The target is a protease propeptide/inhibitor from Saccharomycetales.

Target sequence: MSQPSKSSFIFRCKESTGDEELSKLKQDVVGKGGTITHEYTLFKGFAATLPEDSVTALEEHPHIEAVEKDQEVKIQ

Starting nanobody (VHH), numbered sequentially rather than by an antibody scheme: EVQLVESGGGLVQAGGSLRLSCAASGSISNIAAVGWYRQAPGKQRVVVASIISSGSLIYSNSVKGRFTISRDNAKNTVYLQMNSLKPEDTAVYYCWLEFRYRPDYWGQGTQVTVSS

The predicted pose of the binder on its target:
Amino acid sequence: MSQPSKSSFIFRCKESTGDEELSKLKQDVVGKGGTITHEYTLFKGFAATLPEDSVTALEEHPHIEAVEKDQEVKIQ
Amino acid sequence: EVQLVESGGGLVQAGGSLRLSCAASGSISNIAAVGWYRQAPGKQRVVVASIISSGSLIYSNSVKGRFTISRDNAKNTVYLQMNSLKPEDTAVYYCWLEFRYRPDYWGQGTQVTVSS
Repeated sequence: MSQPSKSSFIFRCKESTGDEELSKLKQDVVGKGGTITHEYTLFKGFAATLPEDSVTALEEHPHIEAVEKDQEVKIQ
Repeated sequence: EVQLVESGGGLVQAGGSLRLSCAASGSISNIAAVGWYRQAPGKQRVVVASIISSGSLIYSNSVKGRFTISRDNAKNTVYLQMNSLKPEDTAVYYCWLEFRYRPDYWGQGTQVTVSS
């Protein structure tokens, strides 16, 4: 196994999550080899690419409501 | 450049329904999320509903079970079906579009007024 597959994931945080907590979570994702690709305005959360193996540990984070696999959205 | 045009607002009695539309035009790729927020006079705007790039639908607790967000890919249009309307739903409703590597866009807003 030379390279784990990376995929894009959406990290949905609980509405009560503060800015400091959100920032620390993003730092944890980067620390696991992730790259933040989007910071949402319409809810508390962000999108990141990271190895699929790394996602499982993050799903149990106390401020995460859900982790979902992202898709590239096109209208055409 | 992206343009968003909201429509469908108006005056309605409590318990009634309205359907808001948001038509999008222009270069529309790499959408991270699309949705609606509302702002009542003198209050901060709040998110109402969104469709995110995973395909998931997110609703605020105040509208769950009453509002439904959807979209028609053929028309590049997002809808907000608002049922069981209450006076506290009175606000200007804005369509909001988030991109991954571009600024967000929003429309001019459409007024919704719910009378008792």

None of these binders has been made or assayed, so every structure and outcome is a prediction.

The first candidate carries R102->N, in the binder's CDR3. Predicted verdict: neutral for binding. Neither the arginine nor the asparagine holds a lasting contact with the target, so the positive charge here appears to contribute little. The starting design remains the parent sequence.

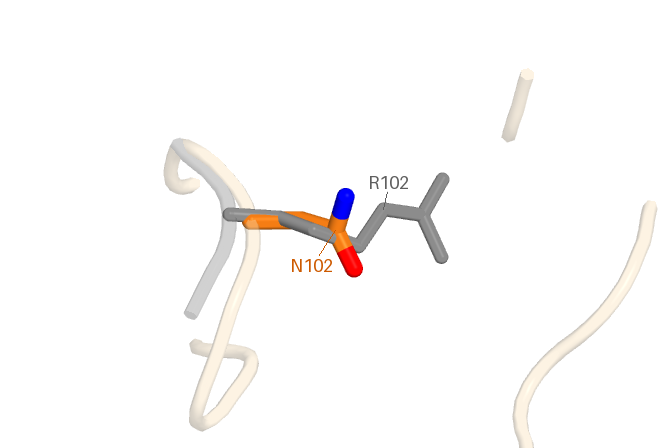
R102->N, with the old side chain gray and the new one orange; target residues, blue in these close-ups, are too distant to appear. These views use one predicted model apiece and draw its polar contacts as dashes; the discussion ignores those that don't recur across predictions.

With N30->G in CDR1 and Y101->H in CDR3, this binder is predicted to grip the target about the same. G30 gives up a faint contact with target E72 and V73, while H101 hydrogen-bonds to and rests against target D70, where the tyrosine had no steady partner. The pose shifts, adding contacts at target T41, L42 and F43 and shedding others at I10, H38 and Y40. The gains and losses may cancel, and neither mutation is kept.

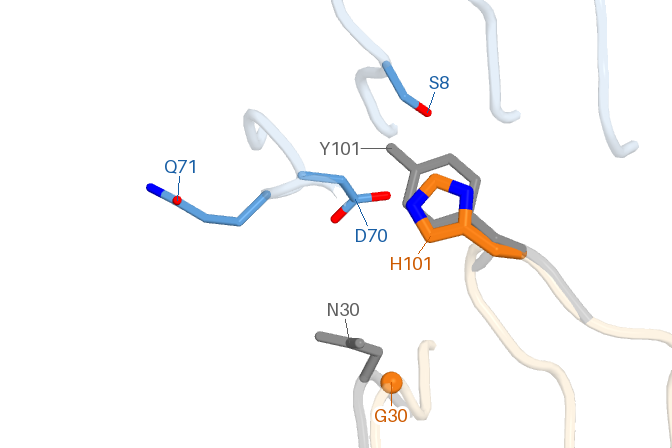
Y101->H and N30->G with target S8, D70 and Q71, the old binder overlaid on the new pose.

When S53->G is applied in CDR2, modelled binding strengthens. The serine's hydrogen bonds to target Y40 and D70 disappear, and the glycine only grazes target I10 and the stretch from D70 to V73. However, binder framework residues R71 and N73 now hydrogen-bond to the backbone of target K74, and N73 also meets target I75. Removing the side chain plausibly lets the binder settle against this strand. This candidate becomes the parent sequence.

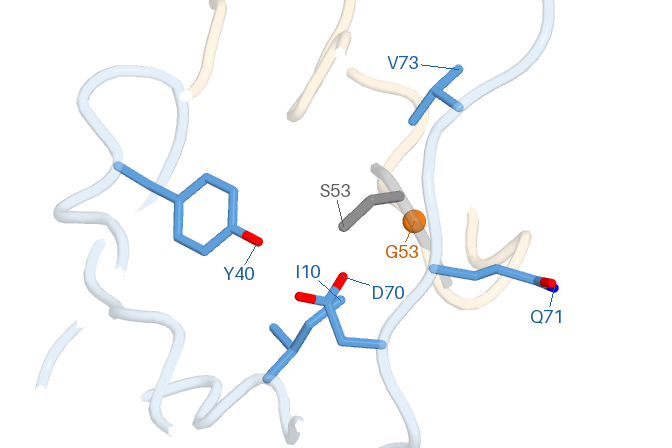
S53->G among target I10, Y40, D70, Q71 and V73.

The S29->D mutant looks like a wash in the prediction. In CDR1, the serine brushes target E72, whereas the aspartate hydrogen-bonds to target Q76. The new bond may only repay the cost of drawing a carboxylate away from water. The parent sequence stays as it is.

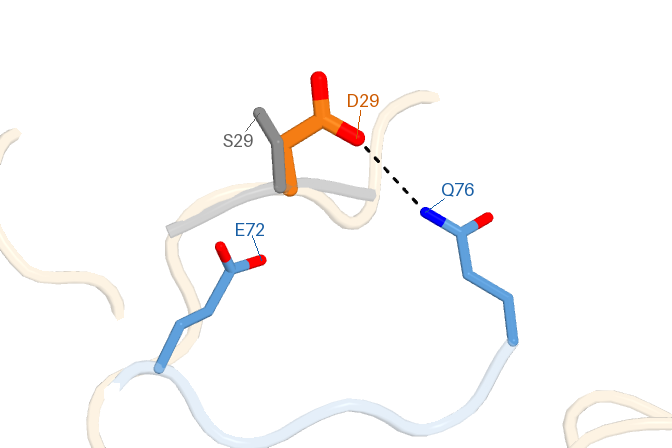
S29->D with target E72 and Q76.

This candidate pairs S56->Y in CDR2 with W96->F in CDR3. Predicted verdict: destabilizing for binding. Y56 lies against target R12 and E68 but lacks the serine's hydrogen bond to E68, and the smaller ring of F96 keeps target L42 while losing T41. Binder I52 and I58 also lose target R12, and binder E98 loses its bond to the L42 backbone. New packing at target V73 and I75 apparently cannot compensate. Either mutation could be responsible, and both are dropped.

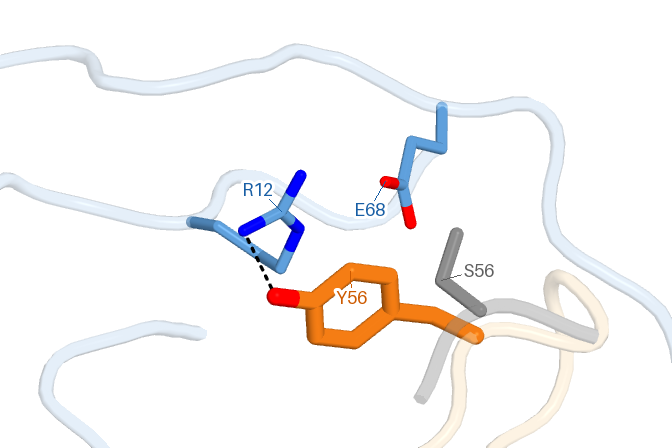
S56->Y beside target R12 and E68.

With I28->Y in CDR1 and S54->T in CDR2, the binder is expected to hold the target better. Both positions keep their partners: Y28 sits against target I75, and T54 retains the hydrogen bond and packing with target E68. Binder A32 gains contact with target Y40, while binder N73 lets go of target K74, I75 and Q76. The larger side chains may fill their sites more fully, but their effects cannot be separated. Both enter the parent sequence.

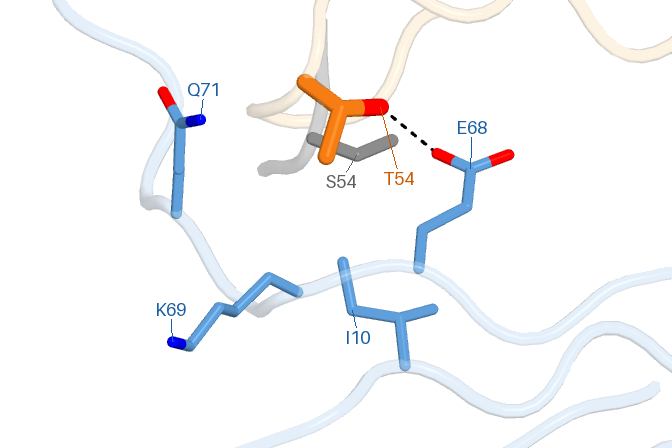
S54->T with target I10, E68, K69 and Q71.

When A33->F is applied in CDR1, predicted binding weakens sharply. The alanine's methyl group fits against target Y40, whereas the phenylalanine variant yields no reliable pose, so its contacts cannot be read. A reasonable inference is that there is no room for a ring beside this target loop. A33 stays.

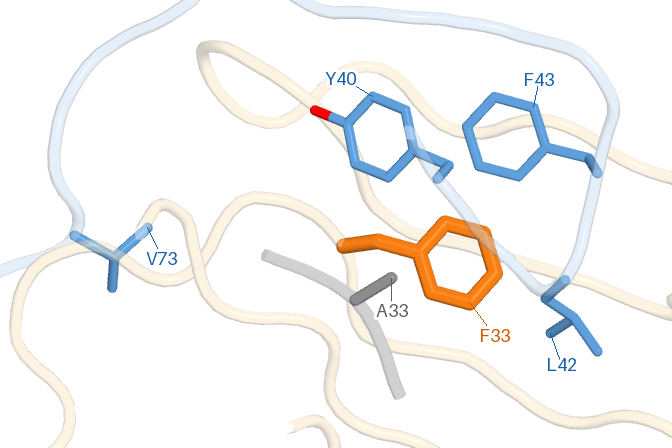
A33->F with target Y40, L42, F43 and V73.

The double mutant S50->G and D104->E looks like a long step backward in the prediction. In CDR2, S50 packs against target L42, which glycine scarcely reaches. In CDR3, E104 loses the aspartate's marginal contact with target T41. Binder N61 also releases target E15, although binder I31 gains a backbone hydrogen bond to target E72. Poorer support for L42 or a more flexible binder backbone could be the cause, but neither mutation is tested alone. Both are discarded.

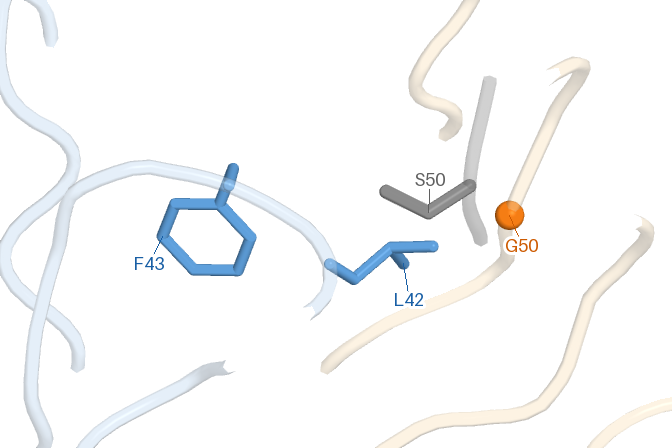
S50->G next to target L42 and F43.

The mutation here is Y101->N, in CDR3. Computed verdict: neutral for binding. Neither side chain engages the target steadily. Together with the earlier histidine candidate, this suggests that the interface does not depend on the tyrosine. The parent sequence is unchanged.

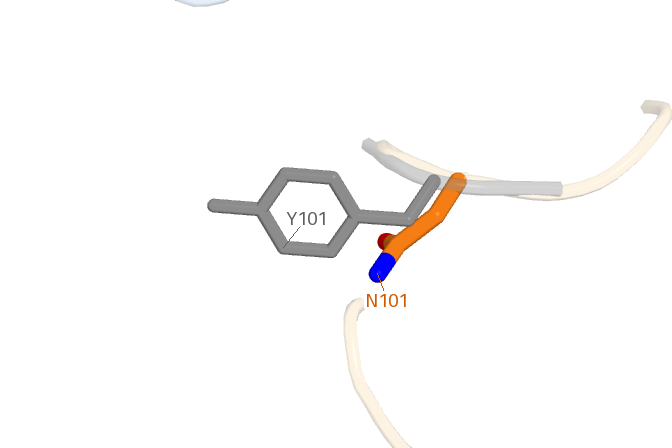
Y101->N, with no target residue near enough to draw.

With S29->Q and N30->R in CDR1, the modelled grip on the target is about the same. Position 29 has no stable partner before or after. R30 packs against target E72, which the asparagine only skimmed, but forms no salt bridge despite the opposite charges. Target Y40 gains a hydrogen bond from binder R100 and loses packing from binder A32. The exchange seems even, and neither mutation is retained.

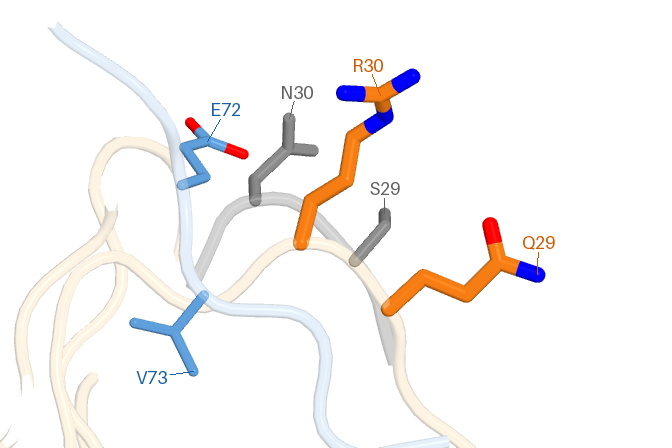
N30->R and S29->Q with target E72 and V73.

When I58->E is applied in CDR2, binding is expected to weaken greatly. The isoleucine rests against target R12 and F43, and with glutamate the complex has no dependable pose. Although a neighbouring arginine might seem to invite an acid, this site probably needs nonpolar surface against the phenyl ring and the arginine's hydrocarbon stem. Nearby target E15 could also repel the carboxylate. I58 stays.

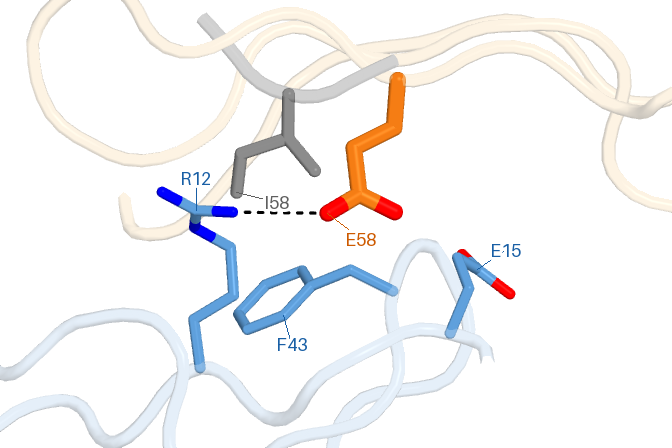
I58->E with target R12, E15 and F43.

The R100->F mutant looks like a major setback for predicted binding. In the parent sequence, this CDR3 arginine forms salt bridges with target D70 and E72 and packs against H38 and E72. Phenylalanine keeps only H38. Binder I31 and R71 also lose their hold on target V73 and K74, while binder A33 and S50 gain contacts with target L42. The acidic loop appears to need a positive partner, which a neutral ring cannot supply. The mutation is rejected.

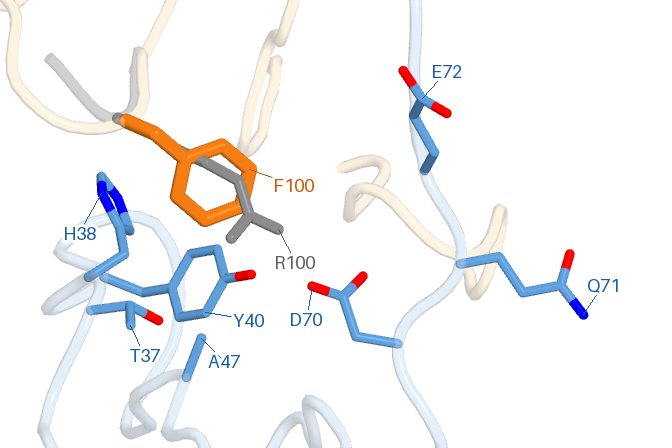
R100->F among target T37, H38, Y40, A47, D70, Q71 and E72.

This candidate carries S56->D, in CDR2. Predicted verdict: strongly destabilizing for binding. The serine's hydrogen bond to target E68 gives way to a salt bridge with target R12, and the pose shifts. Contacts grow around target L42 and F43, but binder I31 loses its backbone pairing with target V73 and its packing on V73 and I75. Repulsion from E68 may drive the movement. Both replacements tried at position 56 lose the E68 hydrogen bond, which suggests that the small hydroxyl matters. S56 stays.

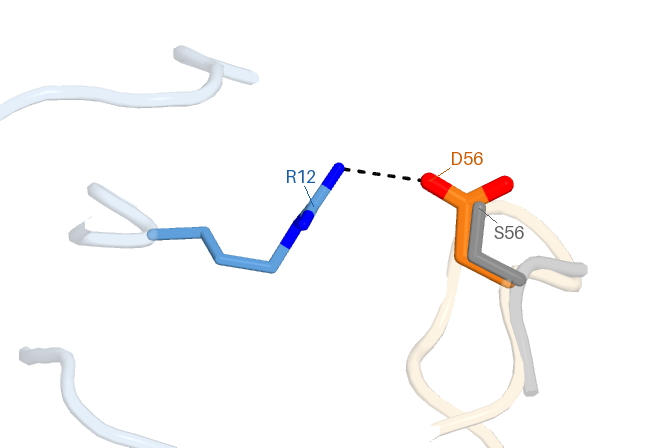
S56->D with target R12, the old binder overlaid on the new pose.

With I31->A in CDR1, this binder is computed to grip the target better. Alanine gives up the isoleucine's packing against target V73 and I75 but preserves the backbone-to-backbone hydrogen bond with V73. Next door, binder N30 now packs against target E72 and V73. The main chain seems to be what counts at position 31, and a smaller side chain may let the loop lie more comfortably along the target strand. The mutation joins the parent sequence.

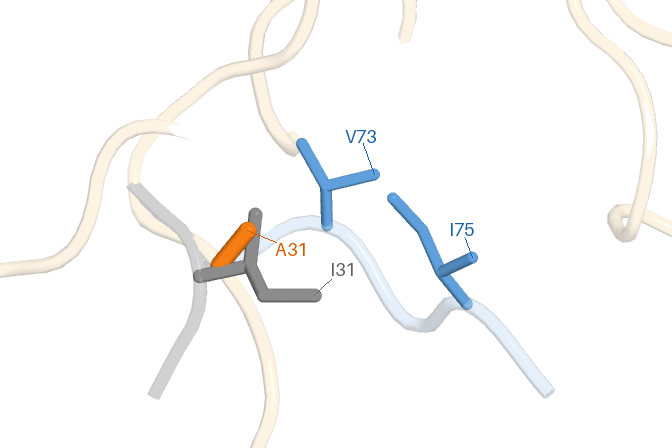
I31->A beside target V73 and I75.

When F99->I is applied in CDR3, predicted binding falls steeply. The phenylalanine makes only glancing contact with target H38, yet the isoleucine variant cannot be placed on the target with confidence. Direct contacts do not explain this. The ring may help shape CDR3, positioning binder E98 and R100 on either side of it. F99 is retained.

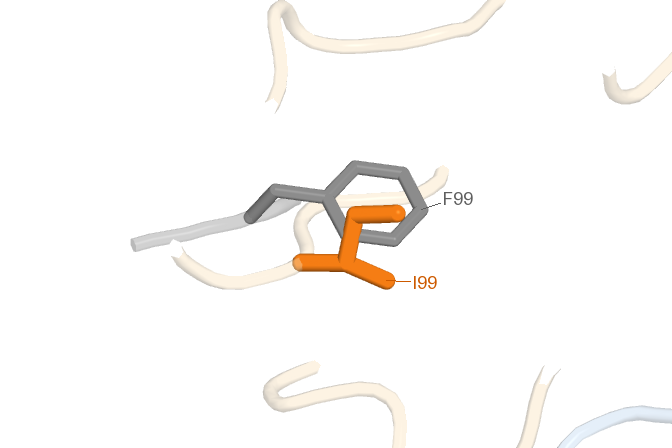
F99->I, the variant overlaid on the earlier design's pose, with no target residue in drawing range.

In the model, the A32->L mutant looks like a large step backward. This CDR1 alanine touches target H38, and leucine reaches both H38 and Y40. Binder W96 gains packing with target L42, but binder R100 loses target H38 and binder N30 loses target V73. The extra bulk may crowd its neighbours out of better positions, even as it makes more contact itself. The parent sequence keeps A32.

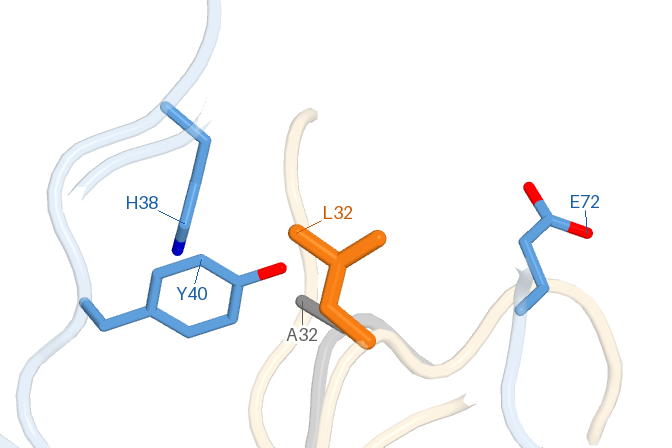
A32->L with target H38, Y40 and E72.

This candidate combines I51->V in CDR2 with F99->V in CDR3. Computed verdict: strongly destabilizing for binding. Before and after, position 51 only grazes target V73, and position 99 target H38. Packing increases around target T41 and L42, while binder N30 loses target E72 and V73 and binder E98 loses target H38. Given the F99->I result, replacing the ring with a branched side chain is the likelier cause, though I51->V may contribute. Neither is kept.

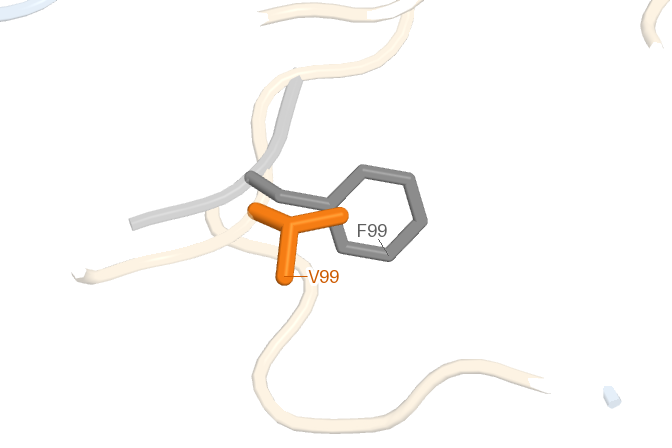
F99->V, with no target residue close enough to show.

With Y28->K and V34->I, both in CDR1, the binder is predicted to hold the target better. K28 lies against target Q76, where the tyrosine lay against I75, and I34, like the valine, only brushes target L42 and V73. Binder S29 gains a backbone-to-backbone hydrogen bond with target I75 and binder T54 gains packing with target Q71, while binder N30 loses V73. Longer backbone pairing may explain the gain, although neither mutation can be credited alone. Both are carried forward.

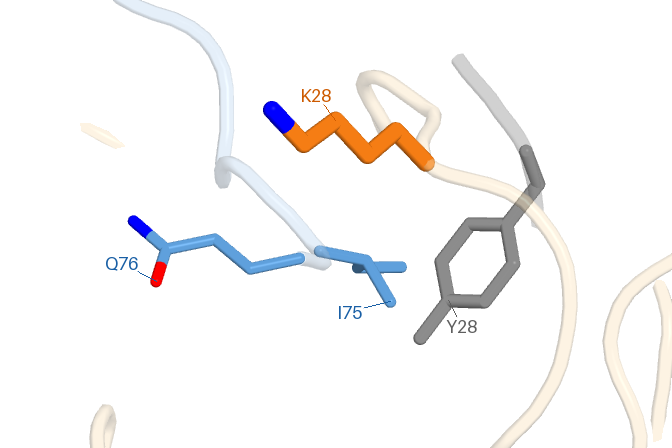
Y28->K with target I75 and Q76, the old binder overlaid on the new pose.

That candidate is the best design overall: EVQLVESGGGLVQAGGSLRLSCAASGSKSNAAAIGWYRQAPGKQRVVVASIIGTGSLIYSNSVKGRFTISRDNAKNTVYLQMNSLKPEDTAVYYCWLEFRYRPDYWGQGTQVTVSS

It differs from the start by I28->K, I31->A, V34->I, S53->G and S54->T. Its predicted binding is far better than that of the starting design, and its interface is modelled with confidence.

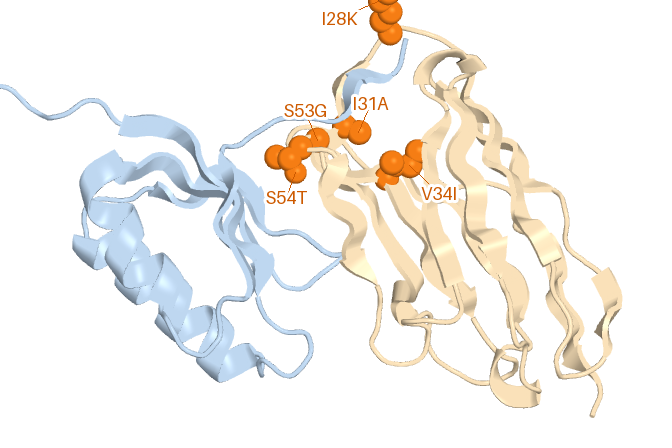
The whole final complex, with the target pale blue, the binder pale orange and the side chains that differ from the start as orange spheres.

The predictions favor a binder whose CDR1 backbone pairs with the target's C-terminal strand, S29 with target I75 and A31 with target V73. Binder framework residues R71 and N76 add hydrogen bonds to the backbone of target K74 and Q76. Small residues suit the close approaches: alanine at binder positions 31, 32 and 33, and glycine at 53.

On the polar surface, they favor arginine at binder position 100 for target D70 and E72, small hydroxyl side chains at 54 and 56 for target E68, and an unchanged E98 bonding to target H38, T41 and the L42 backbone. On the hydrophobic patch, binder Y37, V47 and S50 surround target L42, while binder I52 and I58 cover target F43. Phenylalanine at binder position 99 appears worth keeping despite its minimal contact.

The predictions disfavor bulk at binder positions 32 and 33, acids at 56 and 58, a neutral ring at 100 and branched aliphatic residues at 99. The mutations tried at 29, 30, 101 and 102 make little difference. A new contact at the mutated residue is a poor guide by itself, because the predicted outcome also seems to depend on what the rest of the interface keeps.